# Point mutants of a nanobody designed against a GIY-YIG nuclease family protein

The target is a GIY-YIG nuclease family protein from Flavobacteriaceae.

Target sequence: MHFVYIIHSTIDGSYYIGESSNVSQRLLLHNSKELNIGKSRLKMPWELFFVLETENRTVALKIEMHIKRMKSRKYIQDLKKYPEIGQKLLKKYS

Starting nanobody binder, numbered sequentially along the chain: QVQLVESGGALVQPGGSLRLSCAASGFTSGVYSMRWYRQAPGKEREWVAYILPKFGQISYEDSVKGRFTISRDDARNTVYLQMNSLKPEDTAVYYCAKFDILSPSGDTMSWGQGTQVTVSS

Predicted complex (target, then binder):
């Protein structure tokens, strides 16, 4: 089991896109003052916005890259609003 | 504490239909998926279908697409697996499972006891 996840900053409304087999641990890391040394630290707290299950890490990485390349807040919002978008991505990259 | 109870397993002829039920009690809110797995004799347990209600996601393993349909009844806290056009290869113990996507404890899977489906003439 693997996931593409999107988290939303409660501070400035920005999005962070990632992939993981354990979204809970990743969200805890993004929200840890002690453990987060990356760019997402400046925008804590984060909350889960969207998750999509993929069959493996390879599919998750391809979909993550696709979403990042779109560079579109509207596309991210549409992923949550319209489940058929995620289904098309799963079909394309499986 | 989550408890999952499957029912509806039976002996059916090839081409027949069954509906499996998974009644859930305990924790039912949050970000989770409900899942069906199956295990044939001498084989590893394999994924069949899932539903992730919060984001409207449904998915099927390739060999069951078009024959099986997963659904949920929120009022009864129950997940169903409608199985049509059953084949001998579908013979297995079917398990319901709940996956908690945001479980910080790392104990993310809860399993039912299983229900036997046998497809034979």
């Amino acid at each position: 089991m693997h996931f593409v996840y999107i988290i939303h900053s409660t501070i400035d409304g920005s999005y962070y896109i990632g992939e993981s087999s354990n979204v809970s641990q990743r969200l805890l890391l993004h929200n840890s003052k002690e453990l987060n040394i990356g760019k997402s630290r400046l925008k804590m707290p984060w909350e889960l916005f969207f998750v999509l299950e993929t069959e493996n890490r390879t599919v998750a990485l391809k979909i993550e890259m696709h979403i990042k390349r779109m560079k579109s807040r509207k596309y991210i919002q549409d992923l949550k609003k319209y489940p058929e978008i995620g289904q098309k991505l799963l079909k394309k990259y499986s | 504490q989550v408890q999952l109870v499957e029912s509806g397993g039976a002996l059916v002829q090839p081409g027949g239909s069954l509906r499996l039920s998974c009644a859930a009690s305990g924790f039912t809110s949050g970000v989770y998926s409900m899942r069906w797995y199956r295990q044939a004799p001498g084989k590893e347990r394999e994924w069949v279908a899932y539903i992730l209600p919060k984001f409207g996601q449904i998915s099927y393993e390739d060999s069951v697409k078009g024959r099986f349909t997963i659904s949920r009844d929120d009022a009864r806290n129950t997940v169903y697996l409608q199985m049509n056009s059953l084949k001998p290869e579908d013979t297995a113990v079917y398990y319901c499972a709940k996956f908690d996507i945001l479980s910080p404890s790392g104990d993310t899977m809860s399993w039912g006891q299983g229900t036997q489906v046998t497809v034979s003439s």

Nothing here is measured in a laboratory: the structures are computed, and each effect is judged from the predicted interface.

## 1. Isoleucine 101 to tyrosine

In CDR3, binder Ile101 rests against target Phe3 and Val23. The predicted effect of tyrosine on affinity is strongly detrimental. The mutant has no reliable modelled pose, possibly because this hydrophobic patch suits a compact aliphatic group better than a long ring with a polar tip.

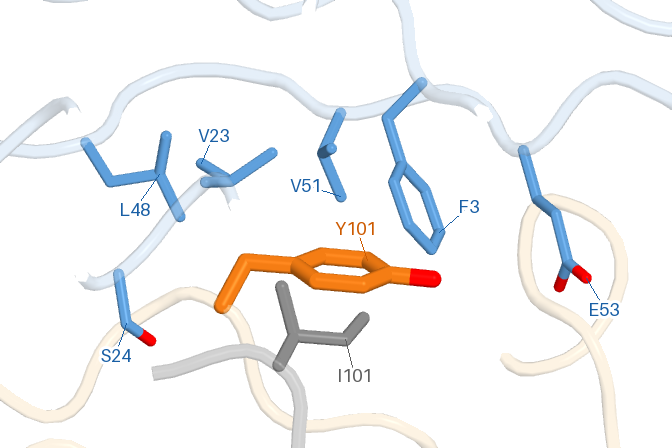
Isoleucine 101 to tyrosine, with the old side chain in gray, the new one in orange, and target residues including Phe3, Val23 and Ser24 in blue. Each close-up shows one of several predicted models, with close polar atoms joined by dashes; the discussion ignores those that don't recur across predictions.

## 2. Arginine 35 to leucine

Binder Arg35, in CDR1, lies against target Met1 and forms a salt bridge with target Glu53. Placed in the running best, leucine seems highly unfavorable to predicted binding. No convincing complex emerges. Leucine is shorter and uncharged, so loss of the salt bridge is the likely cause.

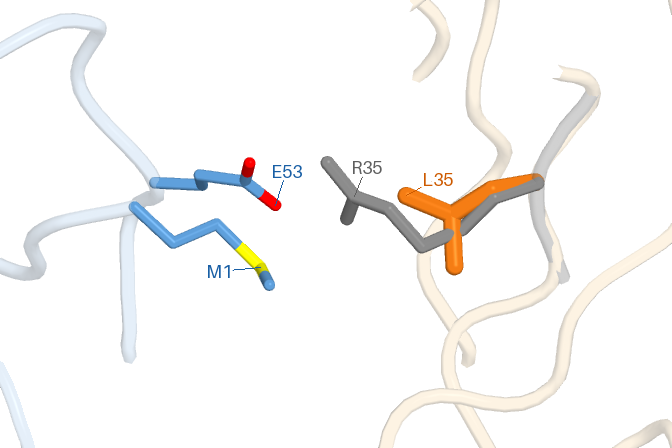
Arginine 35 to leucine, overlaid on the earlier pose, with target Met1 and Glu53.

## 3. Phenylalanine 99 to leucine

Phe99 of the binder's CDR3 contacts target Met1 and Phe3. Versus the running best, the leucine mutant is expected to be much the weaker binder. Its placement on the target is uncertain. A flat ring may fit against these two residues in a way that a branched chain cannot.

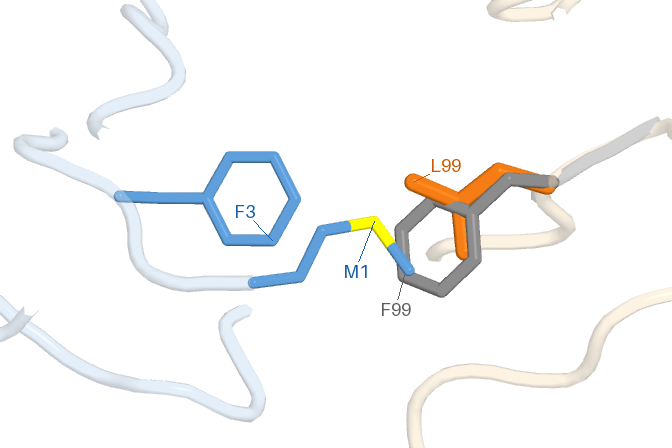
Phenylalanine 99 to leucine, overlaid on the earlier pose, with target Met1 and Phe3.

## 4. Leucine 52 to lysine

Binder Leu52, in CDR2, only grazes target Val51. Against the running best, lysine is predicted to leave the nanobody a far poorer binder. The mutant cannot be positioned reliably. So slight a contact explains little, although a charge may be costly in a partly enclosed site.

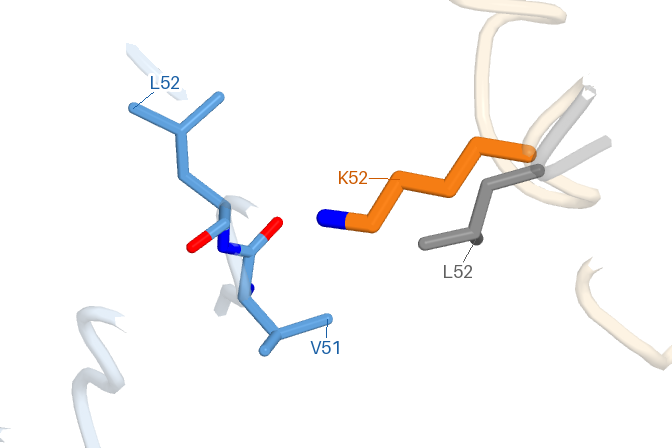
Leucine 52 to lysine, overlaid on the earlier pose, with target Val51 and Leu52.

## 5. Arginine 35 to valine

Valine replaces binder Arg35, the partner of target Met1 and Glu53. The computed call is far worse. The model settles on no dependable pose, and the reason is probably the same as for leucine: a short hydrocarbon cannot pair with the glutamate.

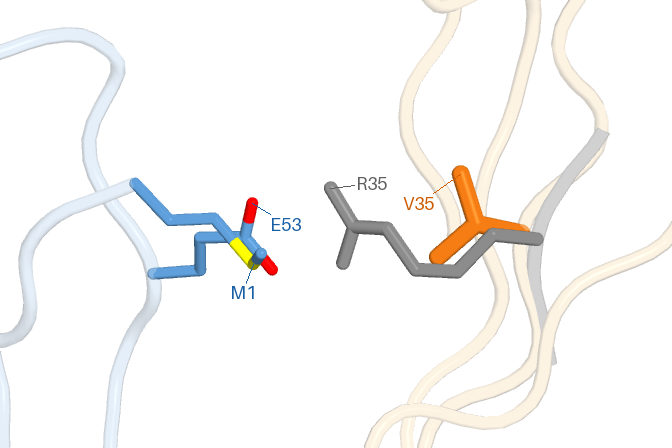
Arginine 35 to valine, overlaid on the earlier pose, with target Met1 and Glu53.

## 6. Methionine 109 to isoleucine

Binder Met109, in CDR3, makes marginal contact with target Met1. The model indicates that isoleucine greatly weakens the interface. The pose becomes uncertain, which the original contact does not explain. Branching next to the backbone might alter the shape of the loop.

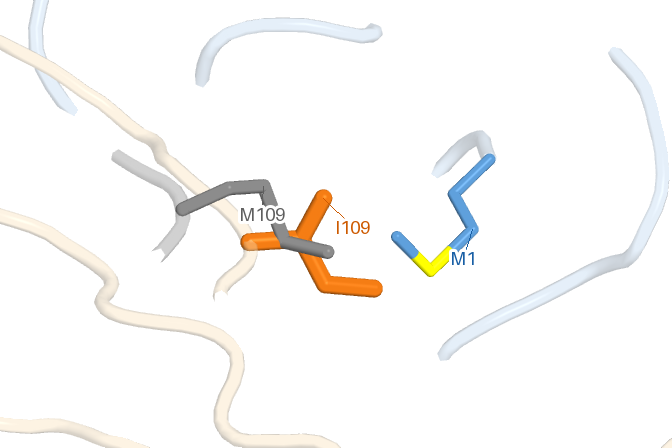
Methionine 109 to isoleucine, with target Met1.

## 7. Leucine 102 to phenylalanine

In CDR3, binder Leu102 sits against target Leu48. The expected effect of phenylalanine on affinity is severely detrimental. No well-defined complex is obtained. Both side chains are hydrophobic, which points to the size or rigidity of the ring as the difficulty.

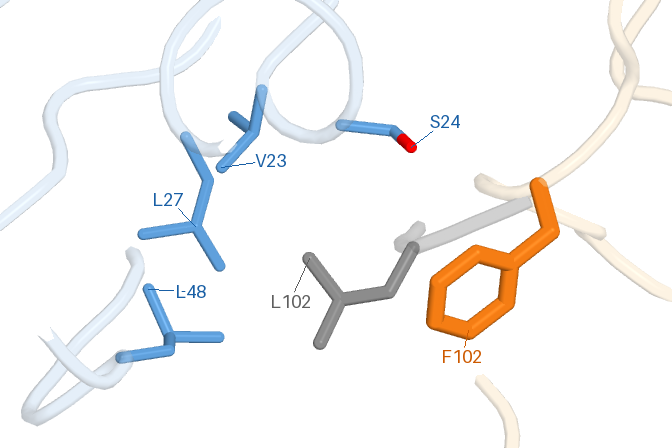
Leucine 102 to phenylalanine, overlaid on the earlier pose, with target Val23, Ser24, Leu27 and Leu48.

## 8. Glycine 56 to glutamate

Binder Gly56, in CDR2, just brushes target Pro83. In the running best, glutamate appears very unfavorable to modelled binding. The mutant lacks a trustworthy pose. The added side chain may crowd the proline, or the loop may need backbone angles that glycine adopts most easily.

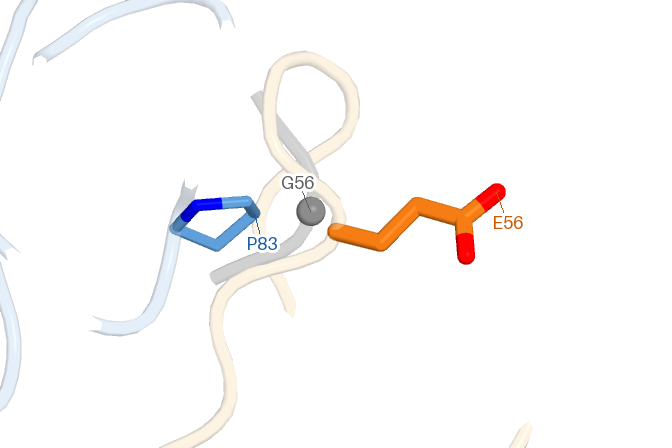
Glycine 56 to glutamate, overlaid on the earlier pose, with target Pro83.

## 9. Glycine 56 to tryptophan

Tryptophan puts a large aromatic group in place of binder Gly56, which lightly touches target Pro83. Compared with the running best, this mutant is predicted to bind far more weakly. Its position is unresolved. Since a neutral residue fares like glutamate, charge alone is unlikely to be the problem.

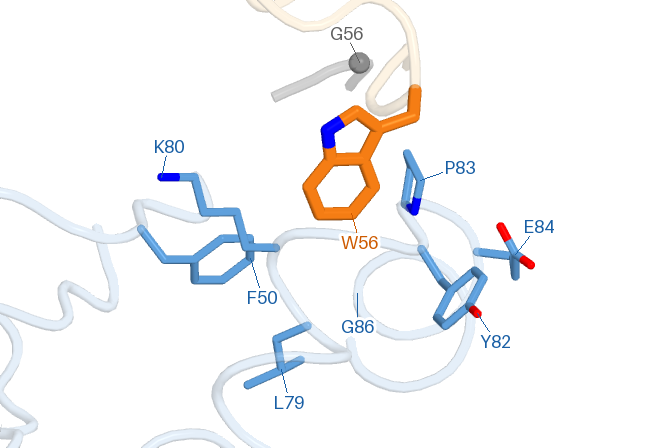
Glycine 56 to tryptophan, overlaid on the earlier pose, with target residues including Phe50, Lys80 and Pro83.

## 10. Glutamine 57 to leucine

Binder Gln57, in CDR2, hydrogen-bonds to the backbone of target Val51 and leans on target Leu52. Leucine is predicted to make the nanobody a much poorer binder than the running best. No reliable arrangement is found. The target strand probably needs a polar partner, and a leucine side chain cannot form hydrogen bonds.

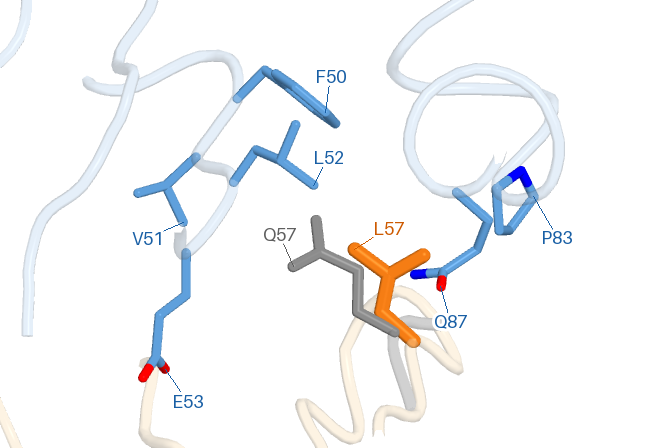
Glutamine 57 to leucine, overlaid on the earlier pose, with target residues including Val51, Leu52 and Glu53.

## 11. Glycine 56 to valine

Valine adds a small branched side chain at binder Gly56, at the edge of contact with target Pro83. The computed verdict is much worse, and the starting design remains the running best. The pose is again uncertain. Three dissimilar replacements behave alike, suggesting a need for glycine's small size or backbone freedom.

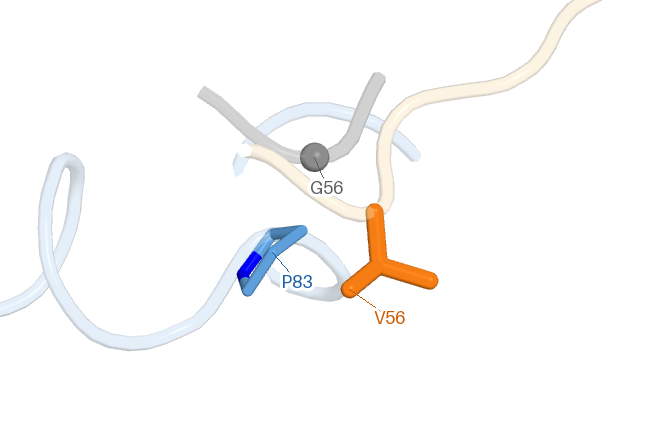
Glycine 56 to valine, overlaid on the earlier pose, with target Pro83.

## 12. Leucine 52 to isoleucine

Binder Leu52, which skims target Val51, is exchanged for its isomer. According to the model, this strengthens the interface, and the mutant becomes the running best. Ile52 makes only faint contact with target Glu53, but binder Ile101 gains a backbone hydrogen bond to target Ser24. The benefit may be indirect, with a reshaped but still nonpolar side chain letting the loops sit better.

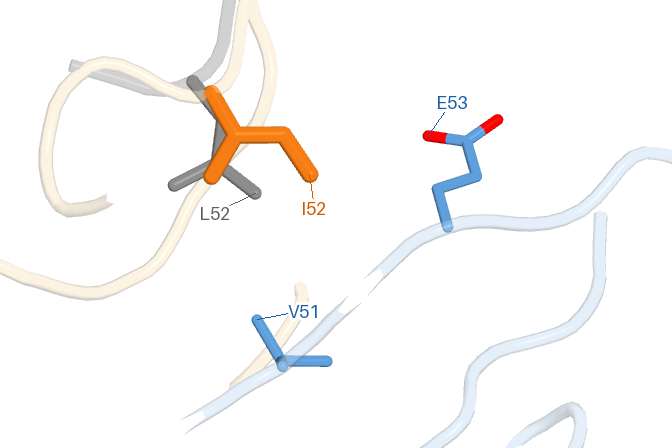
Leucine 52 to isoleucine, with target Val51 and Glu53.

## 13. Valine 31 to isoleucine

Binder Val31, in CDR1, contacts target Leu48. The predicted effect of isoleucine on affinity is detrimental relative to the running best, which now carries Ile52. Ile31 touches the same target residue, so the contacts do not account for the decline. The extra carbon may make the fit too tight.

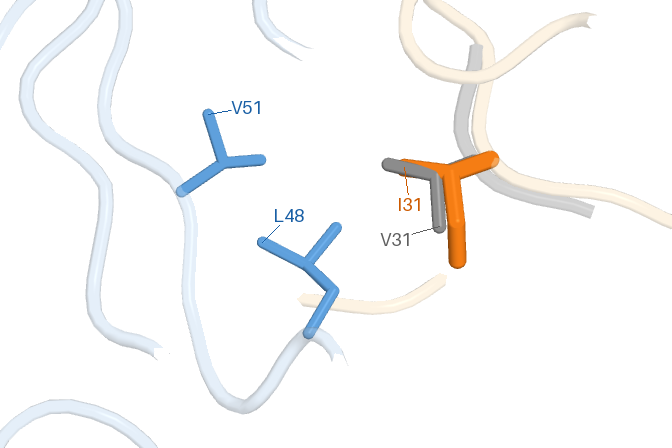
Valine 31 to isoleucine, with target Leu48 and Val51.

## 14. Aspartate 107 to isoleucine

Binder Asp107, in CDR3, lies against target Asn22. Introduced into the running best, isoleucine seems strongly unfavorable to computed binding. Ile107 has no consistent target contact, and binder Ile101 loses its backbone hydrogen bond to target Ser24. Aspartate may help hold CDR3 in the shape that this bond requires.

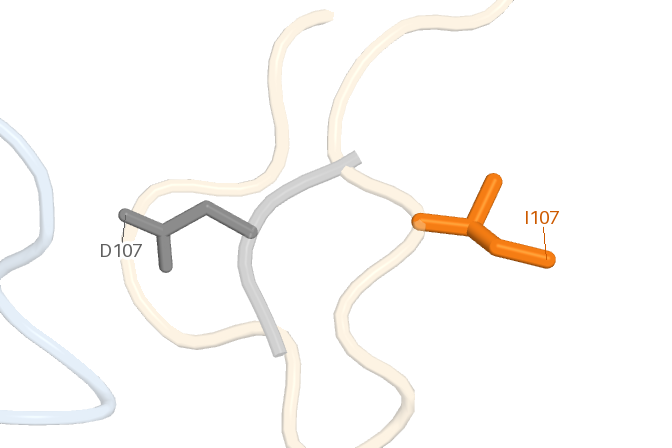
Aspartate 107 to isoleucine, with the earlier binder overlaid on the new pose and no target residue near enough to draw.

## 15. Phenylalanine 99 to histidine

Histidine puts a smaller, more polar ring in place of binder Phe99, which contacts target Met1 and Phe3. Versus the running best, the mutant is predicted to be the stronger binder, and His99 is carried forward with Ile52. Both contacts persist, so they do not explain the gain. Histidine keeps a flat face, and its size or polarity may suit the site better.

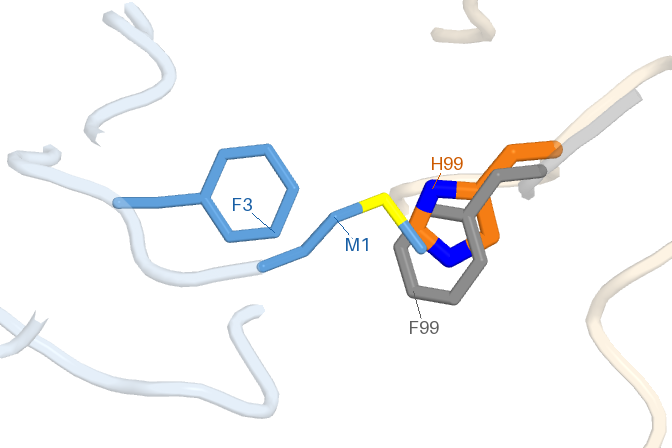
Phenylalanine 99 to histidine, with target Met1 and Phe3.

## 16. Histidine 99 to leucine

Binder His99 rests on target Met1 and Phe3. Against the running best, leucine is expected to leave a far poorer binder. Leu99 keeps the contact with target Met1 but loses target Phe3, and binder Arg35 no longer lies against target Met1. Leucine trails both phenylalanine and histidine, which supports a preference for an aromatic ring.

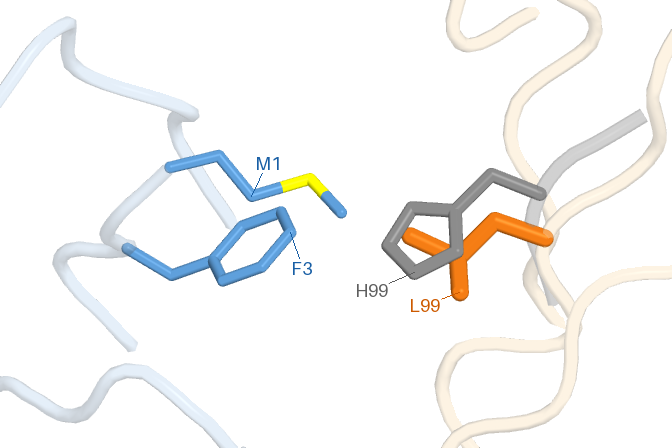
Histidine 99 to leucine, with target Met1 and Phe3.

## 17. Serine 33 to arginine

Binder Ser33, in CDR1, scarcely reaches target Glu53. The predicted call for arginine is far worse. The model yields no credible pose. Although arginine could in principle pair with the glutamate, it may be too bulky here, or may repel binder Arg35, which already does so.

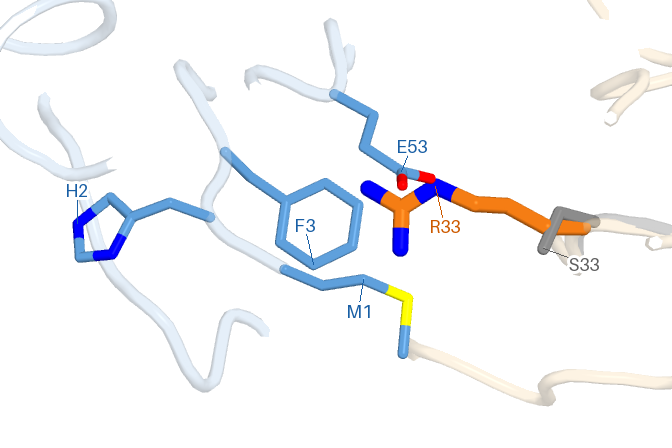
Serine 33 to arginine, overlaid on the earlier pose, with target Met1, His2, Phe3 and Glu53.

## 18. Arginine 35 to tyrosine

Tyrosine replaces binder Arg35, which touches target Met1 and pairs with target Glu53. The model finds that this sharply weakens the interface. The mutant cannot be placed with confidence. A large hydrogen-bonding residue thus joins leucine and valine as a poor substitute, suggesting that arginine's positive charge and reach matter.

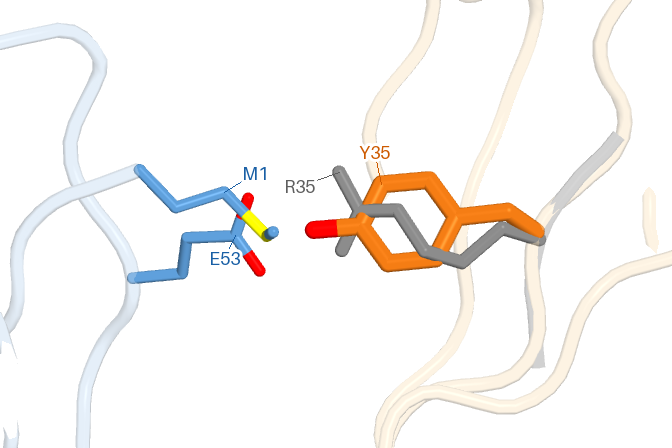
Arginine 35 to tyrosine, overlaid on the earlier pose, with target Met1 and Glu53.

## The best design and what the target favors

The best design carries two mutations, leucine 52 to isoleucine and phenylalanine 99 to histidine. Its interface is confidently modelled, and it is predicted to bind far better than the starting design.

Final sequence: QVQLVESGGALVQPGGSLRLSCAASGFTSGVYSMRWYRQAPGKEREWVAYIIPKFGQISYEDSVKGRFTISRDDARNTVYLQMNSLKPEDTAVYYCAKHDILSPSGDTMSWGQGTQVTVSS

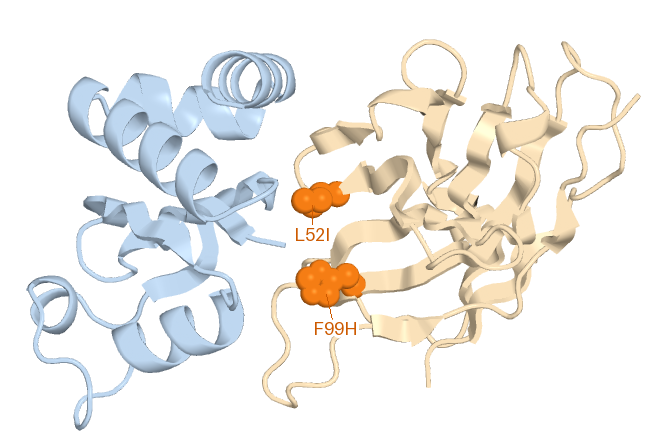
The final complex, with the target in pale blue, the binder in pale orange, and the mutated side chains Ile52 and His99 as orange spheres.

Around target Met1, Phe3 and Glu53, the predictions favor binder Arg35 for its salt bridge and a flat ring at position 99, preferably histidine. On the hydrophobic surface that includes target Val23, Leu27 and Leu48, they favor the aliphatic binder residues Val31, Ile101 and Leu102, with backbone hydrogen bonds from binder Ile101 and Ser103 to target Ser24. Along the target strand they favor polar binder Gln57, whose hydrogen bond in the final design goes to the backbone of target Glu53. Binder Tyr50 contacts target Glu53, and binder Phe55 covers target Phe49, Phe50, Val51 and Lys80, but no mutant tests either.

Lightly contacting or peripheral binder positions also count, and the predictions favor Ser33, Ile52, Gly56, Asp107 and Met109 over the alternatives tried. They disfavor enlarging binder residues 31, 101 or 102, removing the charge at 35, placing an aliphatic group at 57, 99 or 107, adding a long cationic side chain at 33 or 52, and giving position 56 a side chain.